User: How can a small helical binder grip a surface where exposed aromatic rings and a proline-rich loop lie among charged side chains? The target is 7,8-dihydroneopterin aldolase from Cyanophyceae.

Target sequence: MTSTTPDLDAIEISGIRCYGYTGYFPEEQVLGQWFEVDLTIWMDLSVTGSDDQLENTLNYADVVERVTNLLETSRFKTIEKLNAVVIEAVLAFDPVQKVHSRLVKVSPPIPRFEGSIAIAMTRTKGGPA

Starting 63-residue minibinder: MEDMTNEELHDALEAMSIEELKELVKEAHKAAIANAGTERGEKAYRLHQYAFRYLVAKELEAR

Modelled complex:
């Protein structure tokens, strides 16, 4: 429960829906499938709250665009790898200190199962060695 | 395609051939994009999800 880092503010970006070609099976690689991504991004928001300046905060549209492009253009075999790449791309934004990414495979190959399978991963910038 | 119950939809998808499912997946993808932001688009999004599940499952069985 208790974090070993200082408490940070968070930005939550939900409902990133993209059509991508990451997958182990040929149908996934050739025909593609829908993915959904939810992000939690930890960063210090106190500066923006104080001076109301956009240059002191994260540009949410740029994050969505970057993640969307990754999902649409990447061709990995596993969604674990795709999600790791998404996390690294979001961590690369200067103010971002920690990212949680929940990548959803909305069409698992399990007939009649109406749910989904998600890979959830968390990384801190400069994380553990 | 929207008038089916979930059970009827699953039965129909299970009965489809691999080639029929491939075409349905392609058409559902196009429809979801063309109708994005509408009820029709969301239904196409869901149809793709179901069709893709059966397609991949059938391809795995054929191996």
């Amino acid at each position: 429960m208790t974090s070993t880092t200082p408490d940070l503010d968070a930005i939550e970006i939900s409902g990133i829906r993209c059509y991508g070609y990451t997958g182990y099976f040929p149908e996934e690689q050739v025909l593609g499938q829908w993915f959904e991504v939810d992000l939690t991004i930890w960063m210090d928001l106190s500066v923006t709250g104080s001076d109301d300046q956009l240059e002191n905060t994260l540009n949410y549209a740029d994050v969505v665009e970057r993640v969307t492009n990754l999902l649409e253009t990447s061709r990995f075999k596993t969604i674990e790898k795709l999600n790791a790449v998404v996390i690294e791309a979001v961590l690369a934004f200067d103010p971002v200190q920690k990212v949680h990414s929940r990548l959803v495979k909305v069409s698992p190959p399990i007939p009649r199962f109406e749910g989904s399978i998600a890979i959830a991963m968390t990384r801190t910038k400069g994380g553990p060695a | 395609m929207e008038d089916m119950t979930n059970e009827e939809l699953h039965d129909a998808l299970e009965a489809m051939s691999i080639e029929e499912l491939k075409e349905l997946v392609k058409e559902a993808h196009k429809a979801a994009i063309a109708n994005a932001g509408t009820e029709r688009g969301e239904k196409a999004y869901r149809l793709h999800q179901y069709a893709f599940r059966y397609l991949v499952a059938k391809e795995l069985e054929a191996r």

Advisor: It has to cover the nonpolar patches while leaving polar groups with partners or water. Here, binder helix 3 runs across the site, helix 1 meets target R112 and E114, and helix 2 meets target Y19, L31 and W34. Every structure and effect on binding here comes from computation rather than experiment.

User: Suppose the first edit, L60->I, is present in helix 3, where leucine rests on target F25. Does the design become a poorer binder?

Advisor: No, a better one is predicted, and it becomes the baseline for the next step. Isoleucine still touches target F25, and its branching may fit the ring better, though contacts also shift elsewhere.

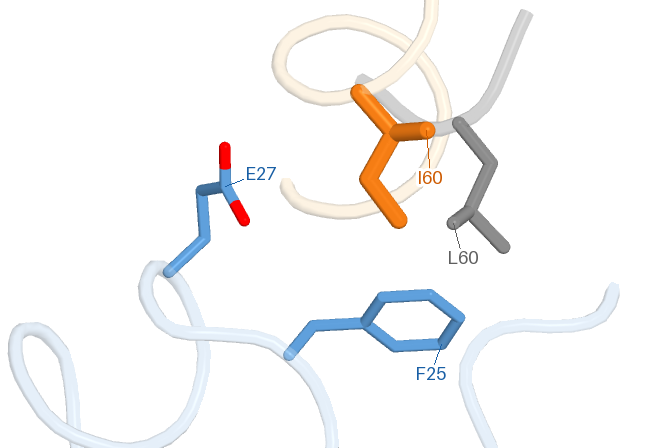
L60->I beside target F25 and E27, with the old side chain gray, the new one orange and target residues blue. These views use one predicted model apiece and draw its polar contacts as dashes; the description keeps to bonds found in a majority of the models.

User: Binder F52, in helix 3, touches target E28, L31, G32, Q33 and S107. How would F52->L change the interaction?

Advisor: It is predicted to strengthen it, so the edit stays. Leucine keeps target L31, Q33 and S107, suggesting that a smaller side chain sits more comfortably here.

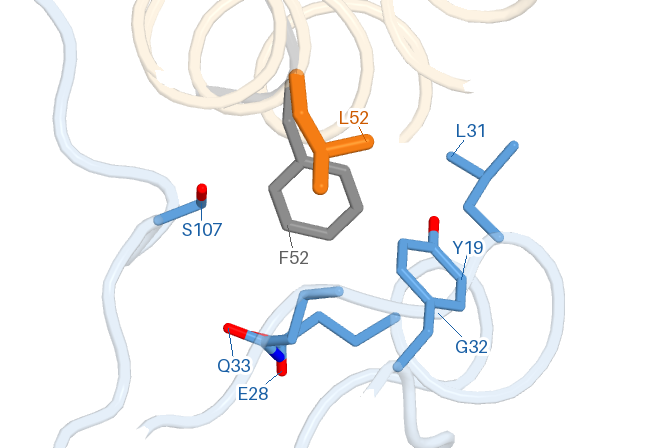
F52->L among target Y19, E28, L31, G32, Q33 and S107.

User: Binder D11, in helix 1, forms a salt bridge with target R112. Does D11->Q disrupt association?

Advisor: No, predicted association is about the same, and the baseline keeps D11. Glutamine only grazes target R112, but binder E7 picks up a bridge to it, perhaps compensating.

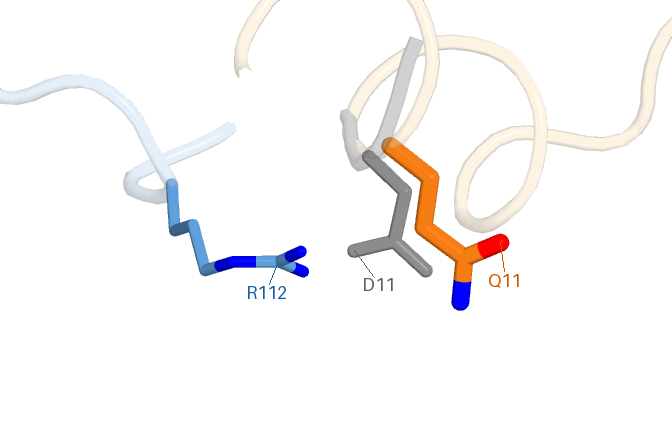
D11->Q beside target R112.

User: Neighboring binder H10 lies against target R112 and E114, hydrogen-bonding to the latter. Would H10->F help or hurt?

Advisor: Help, by prediction, and it joins the baseline. Phenylalanine touches both residues without the hydrogen bond, while binder Y50 gains one to the backbone of target E114. A nonpolar ring may suit the carbon stems of these charged side chains.

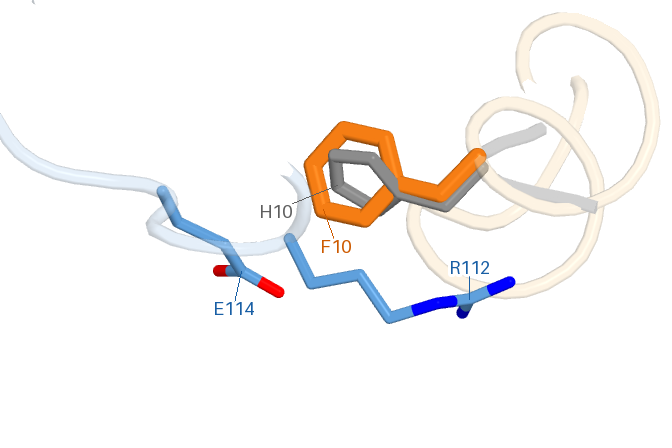
H10->F against target R112 and E114.

User: In helix 3, Y50 has that bond, R53 bonds to the backbone of target V106, F113 and G115, and binder E59 brushes target E27 and L31. Does Y50->F/R53->G/E59->N improve complementarity?

Advisor: Yes, predicted binding improves, and all three carry forward. Binder F50 still touches target E114, glycine lightly meets target S107 through I110, and asparagine hydrogen-bonds to target E27. Less crowding or less charge repulsion could outweigh the lost backbone bonds, but this step cannot separate the edits.

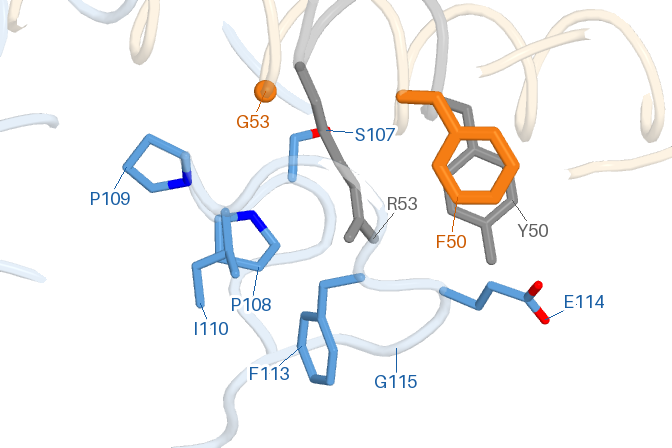
R53->G and Y50->F near target S107 through I110 and F113 through G115.

User: Binder L55, in helix 3, leans on target E27. Can the L55->K variant out-bind the baseline?

Advisor: No, it is predicted to fall far short. Lysine makes a salt bridge with target E27, but the binder shifts, and its V25 and K26 leave target L31. An exposed ion pair may not repay the disturbed packing.

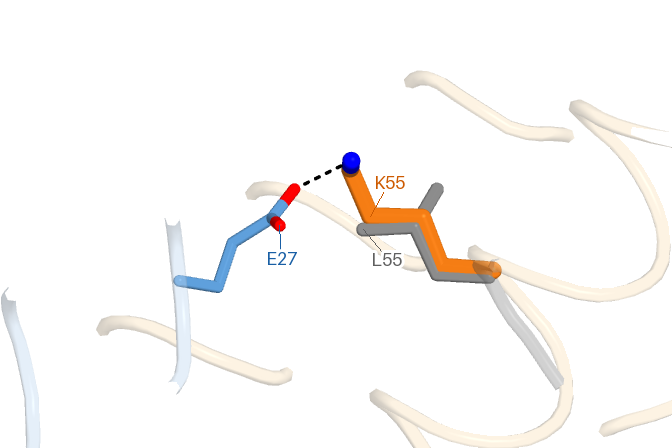
L55->K beside target E27, with the old binder overlaid on the new pose.

User: Suppose A32->L is present in helix 2, where alanine just reaches target W34. Does that make a poorer binder?

Advisor: Yes, a far poorer one in the prediction. Leucine settles against target W34, while binder V25 loses target L31. The extra bulk may unseat helix 2, but the contacts hardly explain so large a loss.

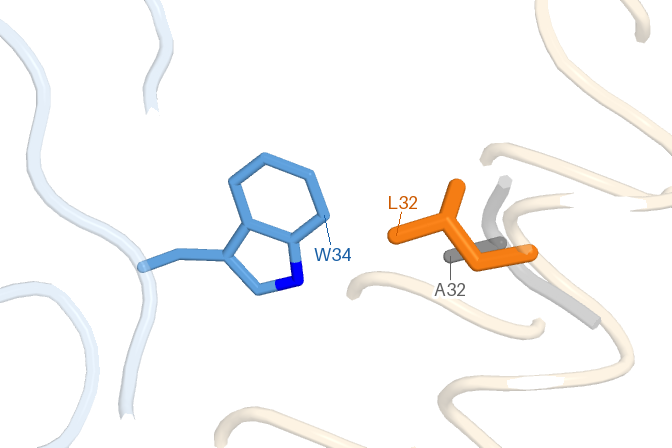
A32->L beside target W34.

User: Binder F10 touches target R112 and E114, binder H29 touches target Y19 and W34, and binder L55 meets target E27. How would F10->W/H29->N/L55->R change the interaction?

Advisor: It is predicted to weaken it greatly. No reliable bound arrangement emerges, and with all three helices altered, no single edit can be blamed.

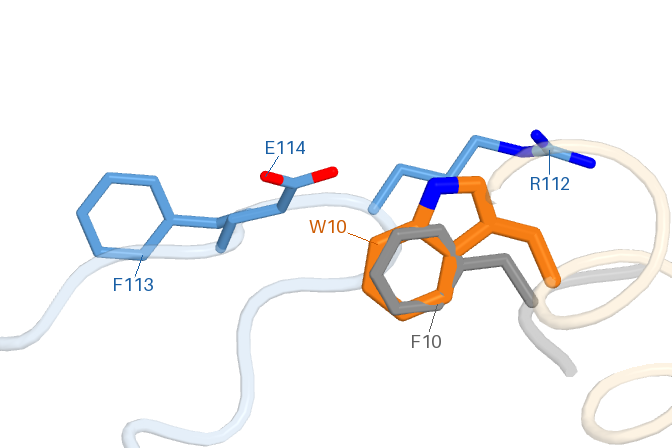
F10->W near target R112, F113 and E114.

User: Binder G53 skims target S107 through I110. Does restoring arginine with G53->R disrupt association?

Advisor: Yes, predicted association weakens, so glycine stays. Arginine regains its backbone bonds to target V106, F113 and G115, but binder Q49 loses its own to target V106. This isolates a preference for glycine, perhaps because fitting a bulky, charged group here costs more than its bonds return.

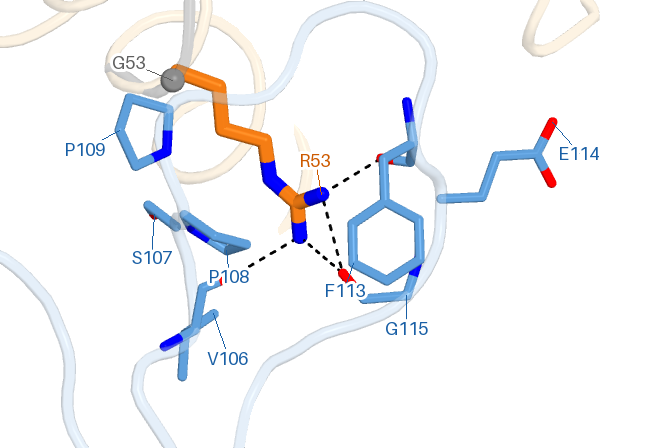
G53->R near target V106 through P109 and F113 through G115.

User: Binder I33, in helix 2, contacts target W34. In helix 3, E42 pairs with target R17, and L55 meets target E27. Would I33->A/E42->T/L55->F help or hurt?

Advisor: Neither, really, by prediction, so the baseline stands. Alanine nearly loses target W34 and threonine drops the salt bridge, while phenylalanine reaches target E27 and L31. Gains and losses may cancel.

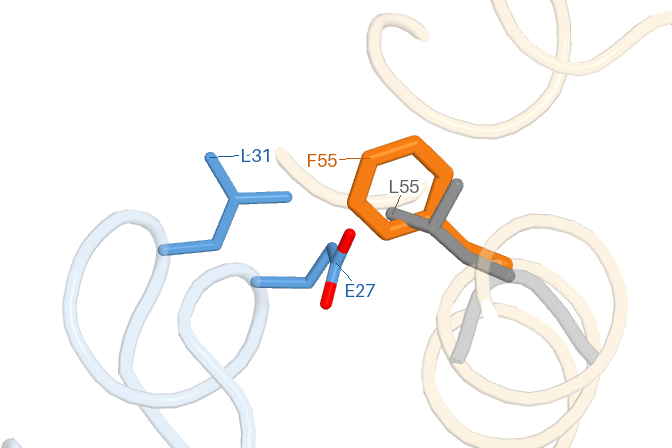
L55->F beside target E27 and L31.

User: In helix 3, H48 hydrogen-bonds to target Y19 and touches both it and target W34. Binder N59 bonds to target E27, and binder I60 covers target F25. Does H48->E/N59->M/I60->V improve complementarity?

Advisor: No, predicted binding worsens. Glutamate hydrogen-bonds to target W34 but gives up histidine's contacts, methionine touches target E27 without bonding, and valine keeps target F25. Lost ring packing is one plausible cause, though no edit is isolated.

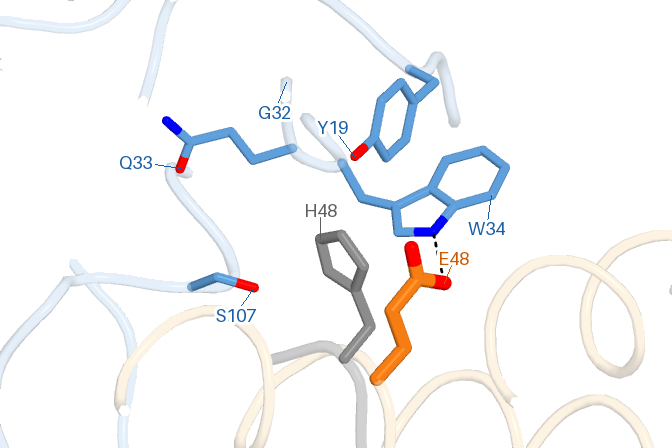
H48->E among target Y19, G32, Q33, W34 and S107.

User: Binder V25, in helix 2, sits against target L31. Can V25->R out-bind the baseline?

Advisor: No, its computed binding falls far short. Arginine still touches target L31, but the binder moves, and its H29 and I33 leave target W34. A long, charged chain seems hard to accommodate.

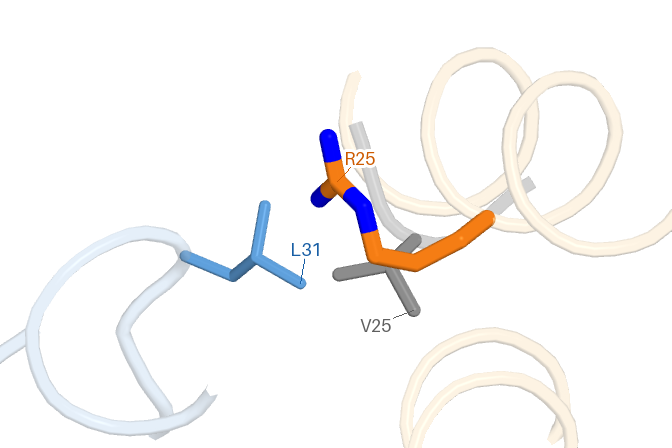
V25->R beside target L31.

User: Suppose V25->Y replaces that valine beside target L31 instead. Is the result a poorer binder?

Advisor: Yes, a much poorer one is expected. The binder has no dependable placement, so crowding by the ring is only a guess.

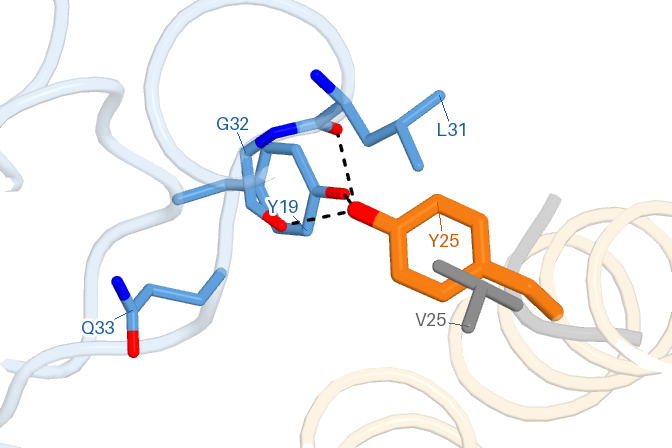
V25->Y near target Y19, L31, G32 and Q33.

User: Binder L52 now touches target Q33 and S107. How would L52->Y change the interaction?

Advisor: It is predicted to weaken it. Tyrosine adds contact with target E28 and a bond to the backbone of target G32, but binder V25 and K26 lose target L31. As with phenylalanine, a ring may be too bulky here.

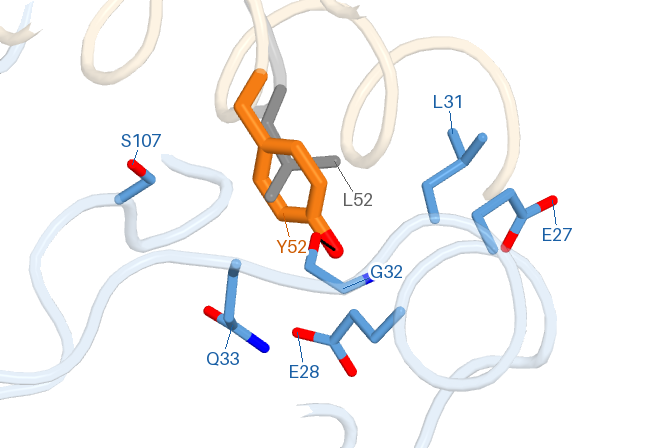
L52->Y among target E27, E28, L31, G32, Q33 and S107.

User: Binder F10 lies across target R112 and E114. Does F10->N disrupt association?

Advisor: Yes, modelled association suffers. Asparagine touches target R112 and hydrogen-bonds to target E114, as histidine does. Both trail phenylalanine, suggesting that nonpolar coverage matters more than that bond.

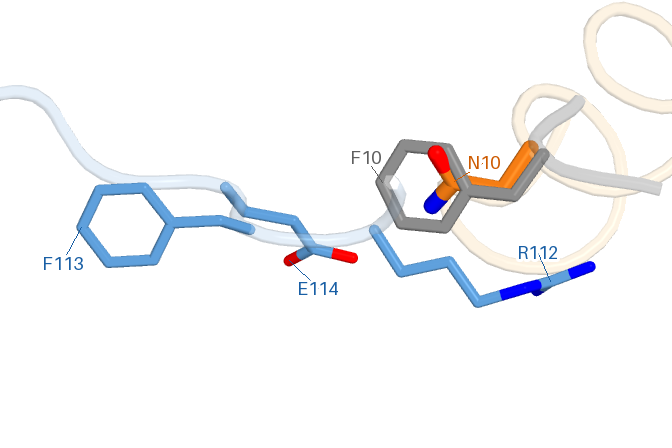
F10->N near target R112, F113 and E114.

User: Would G53->F help or hurt, where glycine lightly meets target S107 through I110?

Advisor: Hurt, and badly, according to the prediction. No trustworthy complex results, but together with arginine's outcome, this suggests that large side chains fit poorly against the loop.

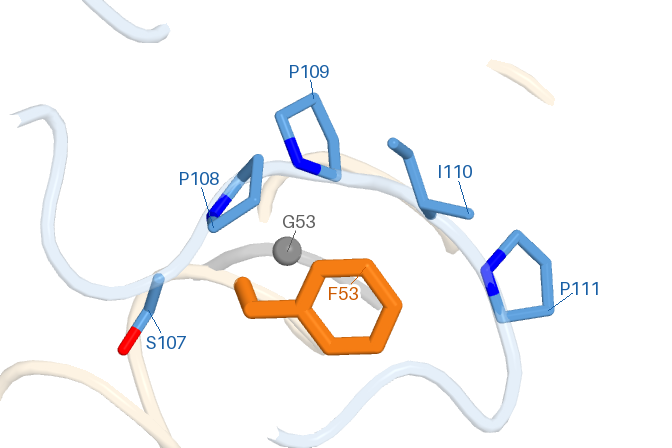
G53->F beside target S107 through P111.

User: Does V25->I improve complementarity where the binder's valine meets target L31?

Advisor: No, predicted binding worsens. Isoleucine keeps that contact, so the contacts offer no clear cause. All three replacements are larger than valine, which hints at a size limit.

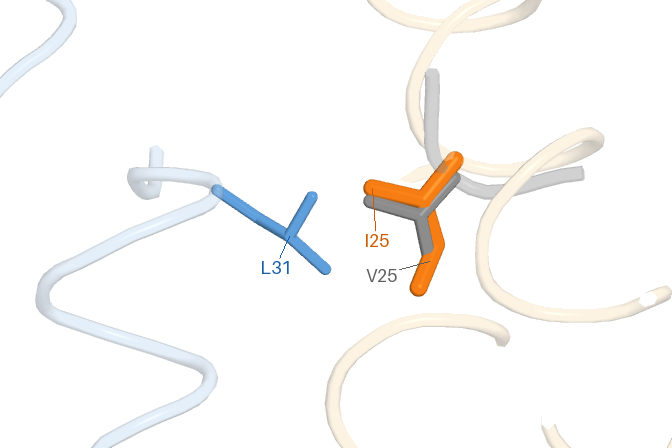
V25->I beside target L31.

User: Which design comes out best overall?

Advisor: The one carrying H10->F/Y50->F/F52->L/R53->G/E59->N/L60->I, which is predicted to bind far better than the start, with a confidently modelled interface.

Its sequence: MEDMTNEELFDALEAMSIEELKELVKEAHKAAIANAGTERGEKAYRLHQFALGYLVAKNIEAR

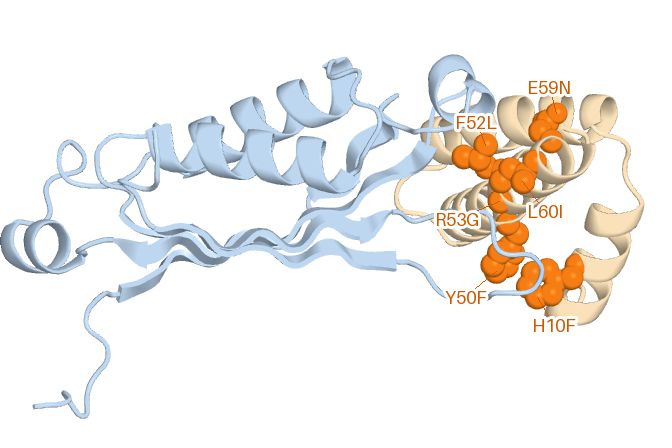
The final complex, with the target pale blue, the binder pale orange and side chains that differ from the start as orange spheres.

User: What does this target want from a binder?

Advisor: The predictions favor a close fit along binder helix 3: glycine at 53 against the proline-rich loop, leucine rather than a ring at 52, and isoleucine at 60 on target F25. Binder Y45 and H48 cover target W34, and binder Q49 bonds to the loop's backbone, though none is tested alone. Binder F50 and N59 are likewise supported only as part of a group.

On the flanking helices, they favor phenylalanine at binder position 10, across target R112 and E114, and compact valine at 25, against target L31. They disfavor extra bulk at binder positions 25, 32, 52 and 53, histidine or asparagine at 10, and lysine at 55. An added hydrogen bond or salt bridge tends not to improve predicted binding when existing packing is lost along with it.